A binder for the UPF0033 domain-containing protein from Piscirickettsiaceae has to cover a mostly helical surface of mixed chemistry. Aliphatic side chains and a tryptophan lie among amides and charged groups, so burying the greasy parts risks stranding polar atoms without partners. Here the binder is a nanobody of 112 residues. Every structure and change in binding below comes from computation, with nothing measured at the bench.

Target sequence: MTPTDNTDQNANPLFVDARGLKCPMPVIKLQQAIRQLKNGSEIASKTSRDTCQIIMACTDAGAPKDIESWCRVNRHTFLGCEPADDGYQCRIEVTL

Starting nanobody: EVQLVESGGGLVQAGGSLRLSCVASGIGANVDNMAWYRQPPGNERDWVATILDGILMYADSVKGRFTVSRDNAKNTLYLQMNSLEPEDTATYYCWDINRDIWGQGTLVTVSS

Numbering runs sequentially along each chain rather than by an antibody scheme. The starting binder meets the target through CDR2, CDR3 and its framework residue W47, which rests on the target's loop residues C23 and P24.

The first trial pairs D53V with M57L, both in CDR2. The binder's D53 hydrogen bonds to target Q31, leans on W70 and reaches N74 through a backbone hydrogen bond, while M57 lies against target P24. Relative to the starting design, the variant is predicted to reduce binding sharply. No reliable docked arrangement emerges. Valine cannot replace the aspartate's side-chain hydrogen bond, which is a plausible cause, though this trial cannot separate the two mutations.

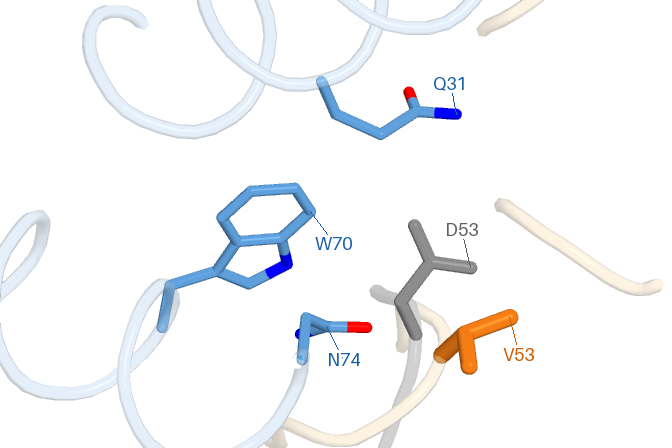
D53V beside target Q31, W70 and N74, with the old side chain in gray, the new one in orange and the target's residues in blue. Only one of the repeated predictions is pictured each time, with dashes for its possible hydrogen bonds; the text goes by what most predictions agree on, which may be fewer bonds.

Next come L52I and I55D, also in CDR2. The binder's L52 nestles among target V27, I28, Q31 and W70, with a backbone hydrogen bond to W70, and I55 covers target W70 and V73. The pair greatly destabilizes the modelled complex, leaving its geometry uncertain. I suspect the cost of pressing a carboxylate onto a nonpolar patch, but the altered branching at 52 may contribute.

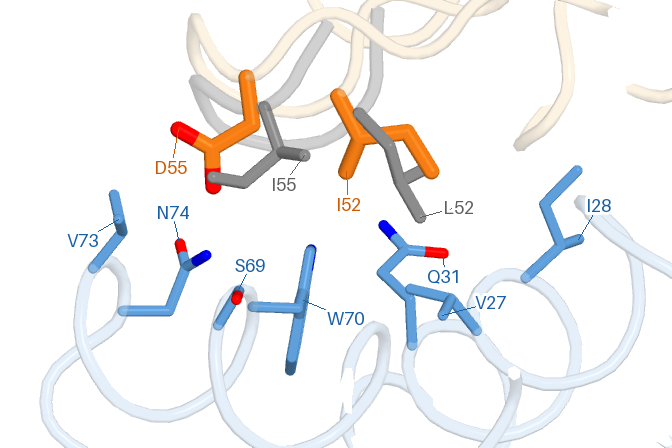
L52I and I55D laid onto the earlier design's pose, near target V27, I28, W70 and V73.

The third trial combines M57L with N98D. The binder's M57 touches target P24, and N98, in CDR3, hydrogen bonds to target Q31 and lies along R35. Predicted binding improves, and this variant becomes the running best. L57 now contacts target D66, and D98 forms a salt bridge with R35. The binder's D53 also gains packing on target Q31, as does its W95 on target M25. Either mutation could be responsible, but leucine is evidently tolerated at 57, which points toward D53V as the trouble earlier.

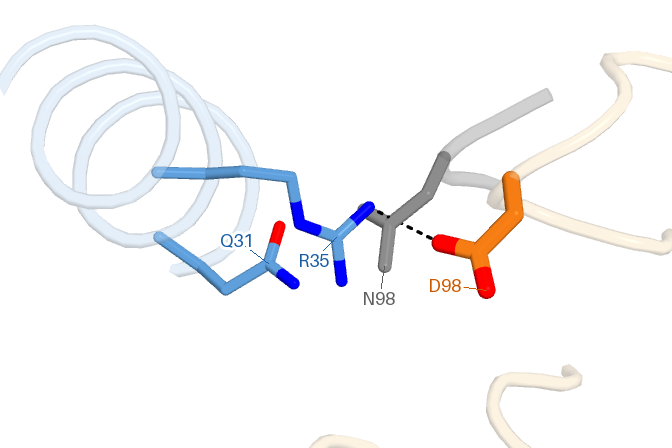
N98D with target Q31 and R35.

G54Q and I97V follow. The binder's G54, in CDR2, only grazes target V73, and I97, in CDR3, sits against target I28. This variant should bind far less tightly than the running best. It finds no convincing placement. Glycine may permit a loop conformation that glutamine resists, or the shorter valine may loosen the contact with I28.

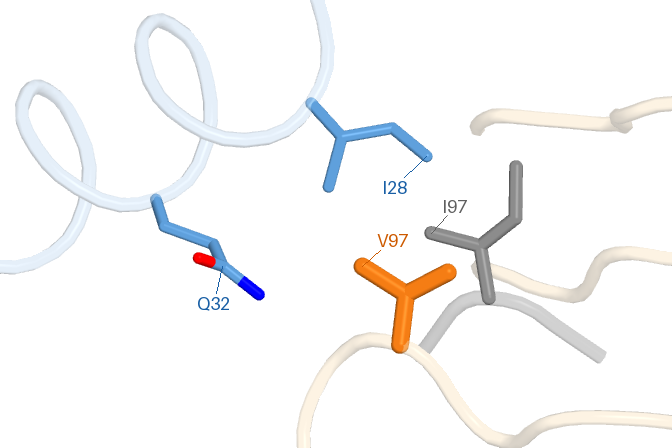
I97V with target I28 and Q32.

Then L52S is tried with G54M, changing the binder leucine that touches target V27, I28, Q31 and W70 and the glycine at the edge of target V73. Together they are predicted to be severely detrimental, and the binding mode cannot be pinned down. Serine gives up most of the leucine's nonpolar surface, and methionine might crowd the loop, so either could account for the loss.

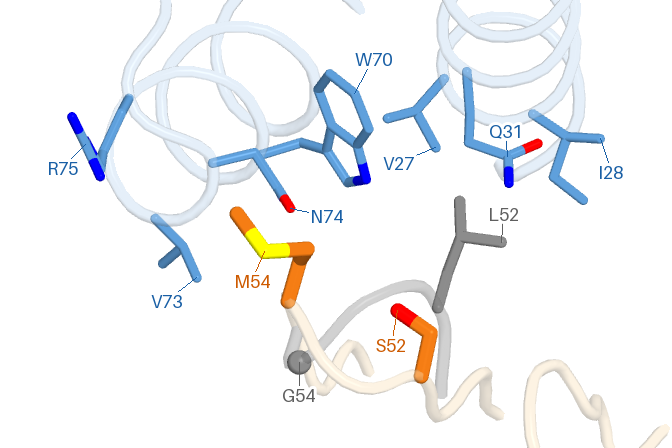
L52S and G54M superimposed on the earlier design's pose, near target V27, I28, W70 and V73.

The sixth trial is D53T alone, replacing the aspartate that hydrogen bonds to target Q31 and N74 and packs against Q31 and W70. The modelled association deteriorates badly. T53 keeps the backbone bond to N74 and rests against that residue, but loses Q31 and W70, while the binder's I55 slips off target V73. New contacts from binder N33 to target Q31 and binder T50 to target P24 do not compensate. Polarity alone seems insufficient here: threonine, like valine, is branched close to the backbone and lacks the carboxylate.

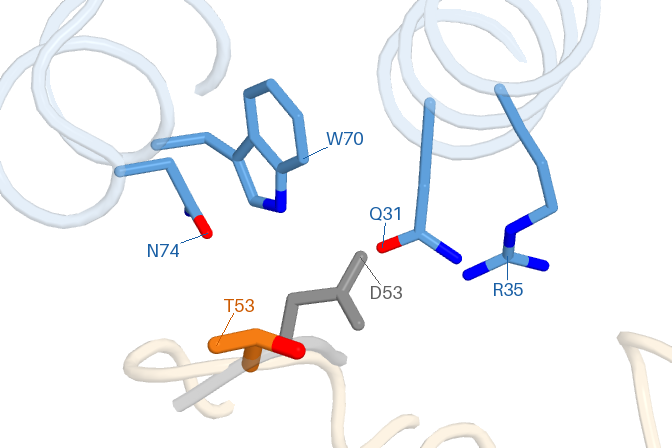
D53T among target Q31, R35, W70 and N74.

L52A and L57V come next, shortening the binder leucine on target V27, I28, Q31 and W70 and the one on target D66. Their computed effect is to reduce binding drastically, with no trustworthy complex to inspect. Lost packing is the natural inference, though I cannot divide it between the positions.

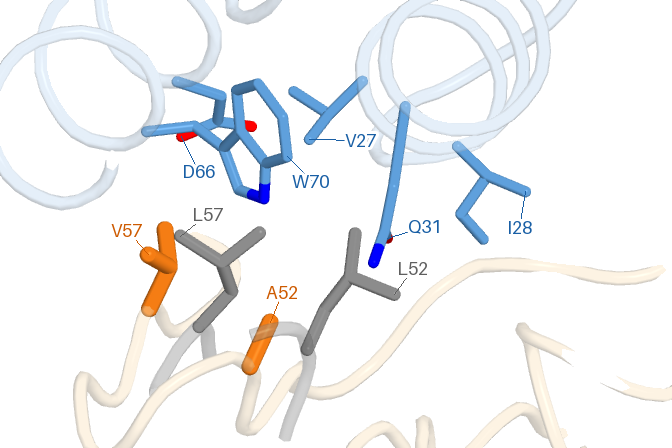
L52A and L57V with target V27, I28, Q31, D66 and W70.

L52F, on its own, puts an aromatic ring where the binder's leucine meets target V27, I28, Q31 and W70. It strongly destabilizes the predicted complex, and the nanobody has no well-defined seat. Since phenylalanine is amply hydrophobic, the likely problem is shape, with a rigid ring too large for the space between those residues.

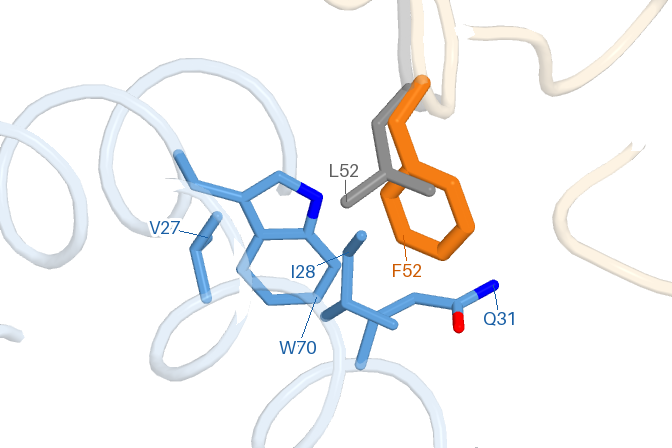
L52F placed on the earlier design's pose, among target V27, I28, Q31 and W70.

The ninth trial, L57G, removes the binder side chain that contacts target D66. Predicted binding falls far below that of the running best, and the docking is unresolved. One modest contact hardly explains so much. The leucine may also steady the end of CDR2, where glycine would add flexibility.

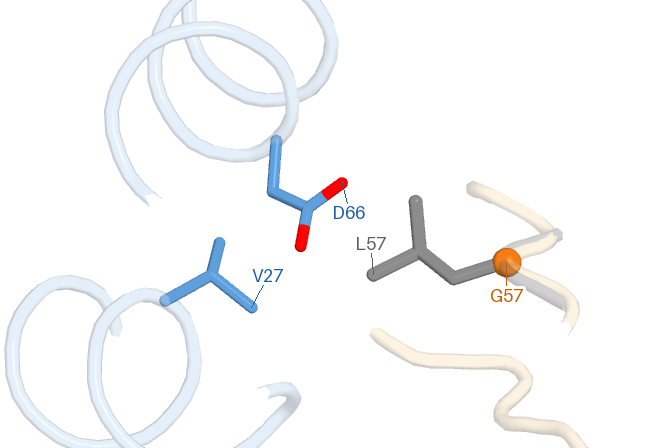
L57G overlaid on the earlier design's pose, near target V27 and D66.

I55R changes a binder isoleucine that, in the running best, lies across target S69, W70 and V73. The variant should bind much more weakly. No dependable pose results. With both aspartate and arginine now tried here, it looks as though this largely nonpolar stretch of helix accepts neither charge, although only arginine has been tested alone.

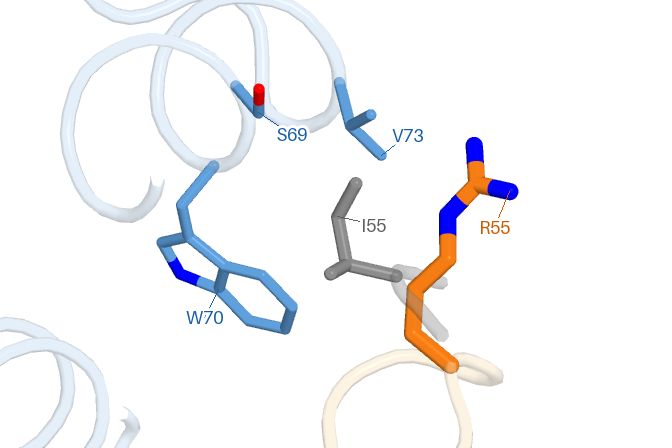
I55R with target S69, W70 and V73.

I55Y replaces the same isoleucine over target S69, W70 and V73. This mutation is predicted to be beneficial and is carried into the running best. Y55 touches the same residues, so the gain probably lies in how well it covers them. A flat, uncharged ring can spread over a helix surface while its hydroxyl remains compatible with water.

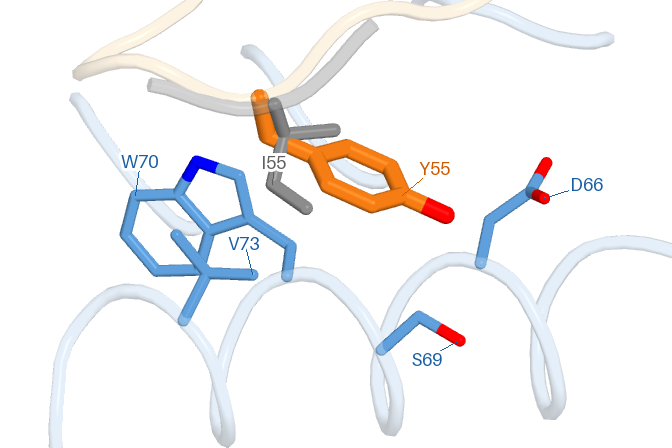
I55Y with target D66, S69, W70 and V73.

The twelfth trial is I97F, at the CDR3 position that rests on target I28. The computed association deteriorates markedly. F97 still contacts I28, and the only contact lost is the packing of binder D53 against target Q31. The ring may nudge the nanobody out of register, but the contacts do not explain a loss this large.

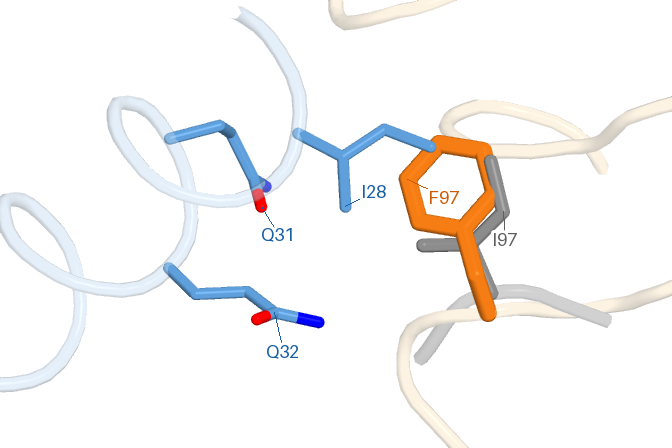
I97F with target I28, Q31 and Q32.

I97F is then combined with L52I. Both original binder residues touch target I28, and L52 also meets target V27, Q31 and W70. The pair reduces predicted binding relative to the running best, though less severely than I97F alone. I52 preserves the leucine's contacts, including the backbone hydrogen bond to W70, and F97 stays on I28 while adding a backbone hydrogen bond to target Q32. Binder T50 gains target P24, but binder D53 loses target W70 and binder W95 loses target I28. Isoleucine thus appears able to occupy position 52, though why it softens the loss is unclear.

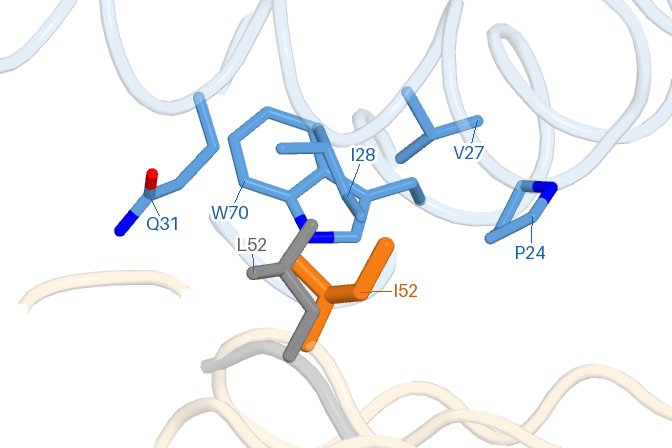
L52I with target P24, V27, I28, Q31 and W70.

The fourteenth trial joins T50L to D98N. The binder's T50, in CDR2, scarcely reaches target P24, while D98 holds the salt bridge to target R35. The pair stabilizes the modelled complex, and both mutations enter the running best. L50 packs against target P24 and I28, and the restored N98 hydrogen bonds to target Q31 and R35 while lying along R35. Binder L57 picks up target C23, and binder I97 gains a backbone hydrogen bond to target Q32. Leucine plausibly fills an underused nonpolar space, but neither mutation is isolated. The salt bridge, at least, is dispensable in this setting.

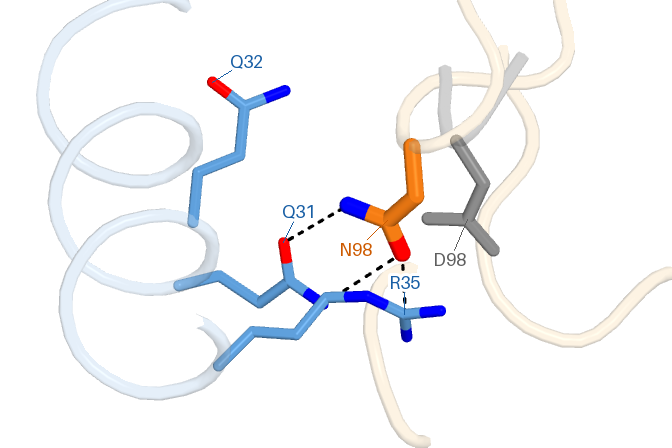
D98N with target Q31, Q32 and R35.

L50N is next, together with I97F. The binder's L50 covers target P24 and I28, and I97 touches I28 and bonds to Q32 through the backbone. The variant should bind far less tightly than the running best, and its position on the target is left in doubt. An amide seems a poor match for proline and isoleucine, but I97F has already been costly by itself and could suffice.

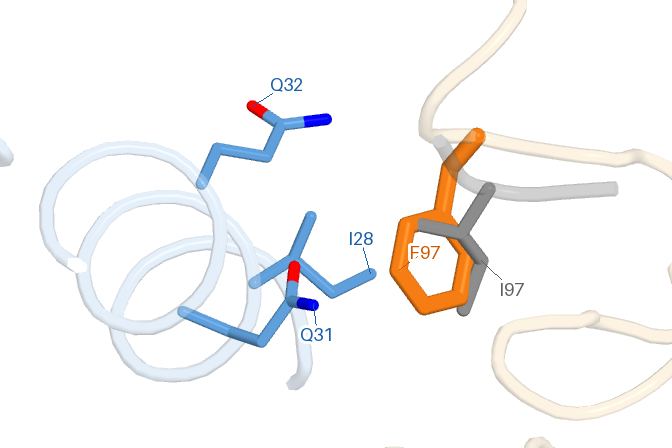
I97F beside target I28, Q31 and Q32.

The sixteenth trial pairs L52V with Y55W. The binder's L52 contacts target V27, I28, Q31 and W70, and Y55 spans target S69, W70 and V73. The combination is predicted to be detrimental. V52 retains only its packing on Q31 and the backbone bond to W70. W55 keeps the tyrosine's partners, extends to target V27 and D66 and hydrogen bonds to S69, while binder L57 loses target C23 and D66. The indole's wider reach apparently fails to repay the packing lost on either side, though tryptophan remains untested alone.

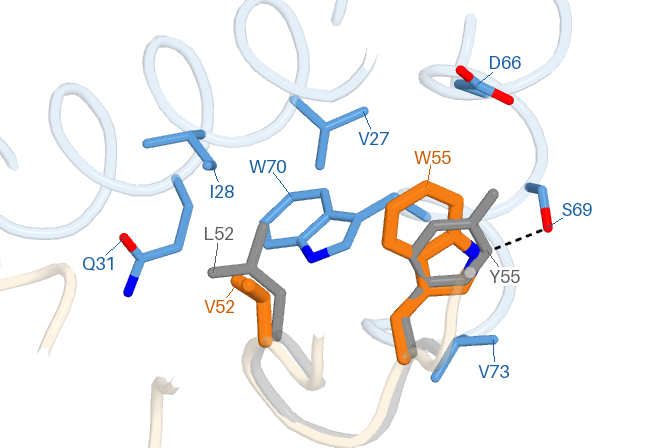
Y55W and L52V with target V27, I28, D66, S69, W70 and V73.

The best design overall is the one from the fourteenth trial. It differs from the start by T50L, I55Y and M57L, with position 98 back at asparagine. Its predicted binding is far better than the starting nanobody's, and its interface is modelled with confidence.

Final nanobody: EVQLVESGGGLVQAGGSLRLSCVASGIGANVDNMAWYRQPPGNERDWVALILDGYLLYADSVKGRFTVSRDNAKNTLYLQMNSLEPEDTATYYCWDINRDIWGQGTLVTVSS

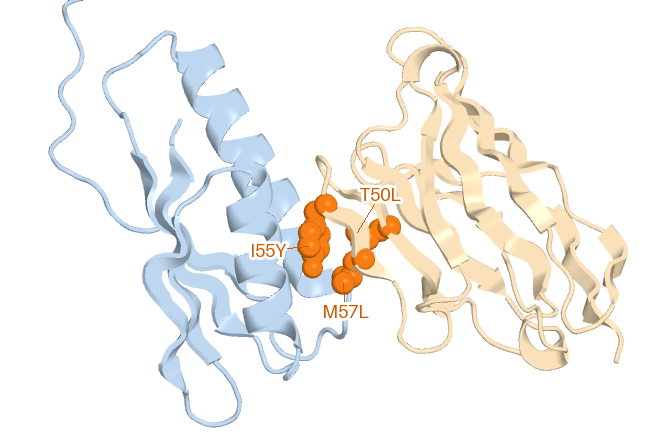
The final complex, with the target in pale blue, the binder in pale orange and the side chains that differ from the start as orange spheres.

For this target, the predictions favor a closely fitted nonpolar center, supplied mostly by CDR2. The binder's L52 sits among target V27, I28, Q31 and W70, with L50 and I97 helping to cover target I28, and W47 and L57 reaching the target loop that holds C23 and P24. Over target S69, W70 and V73, binder position 55 does best with tyrosine. Around this center, the favored polar groups are aspartate at binder 53, bonded to target Q31, and asparagine or aspartate at binder 98, facing target R35.

The predictions argue against charge at binder position 55, phenylalanine at 52 or 97, glycine at 57 and replacing D53 with a beta-branched residue. Shrinking L52, replacing G54 and putting an amide at 50 also look unpromising, though each of those is seen only alongside another mutation.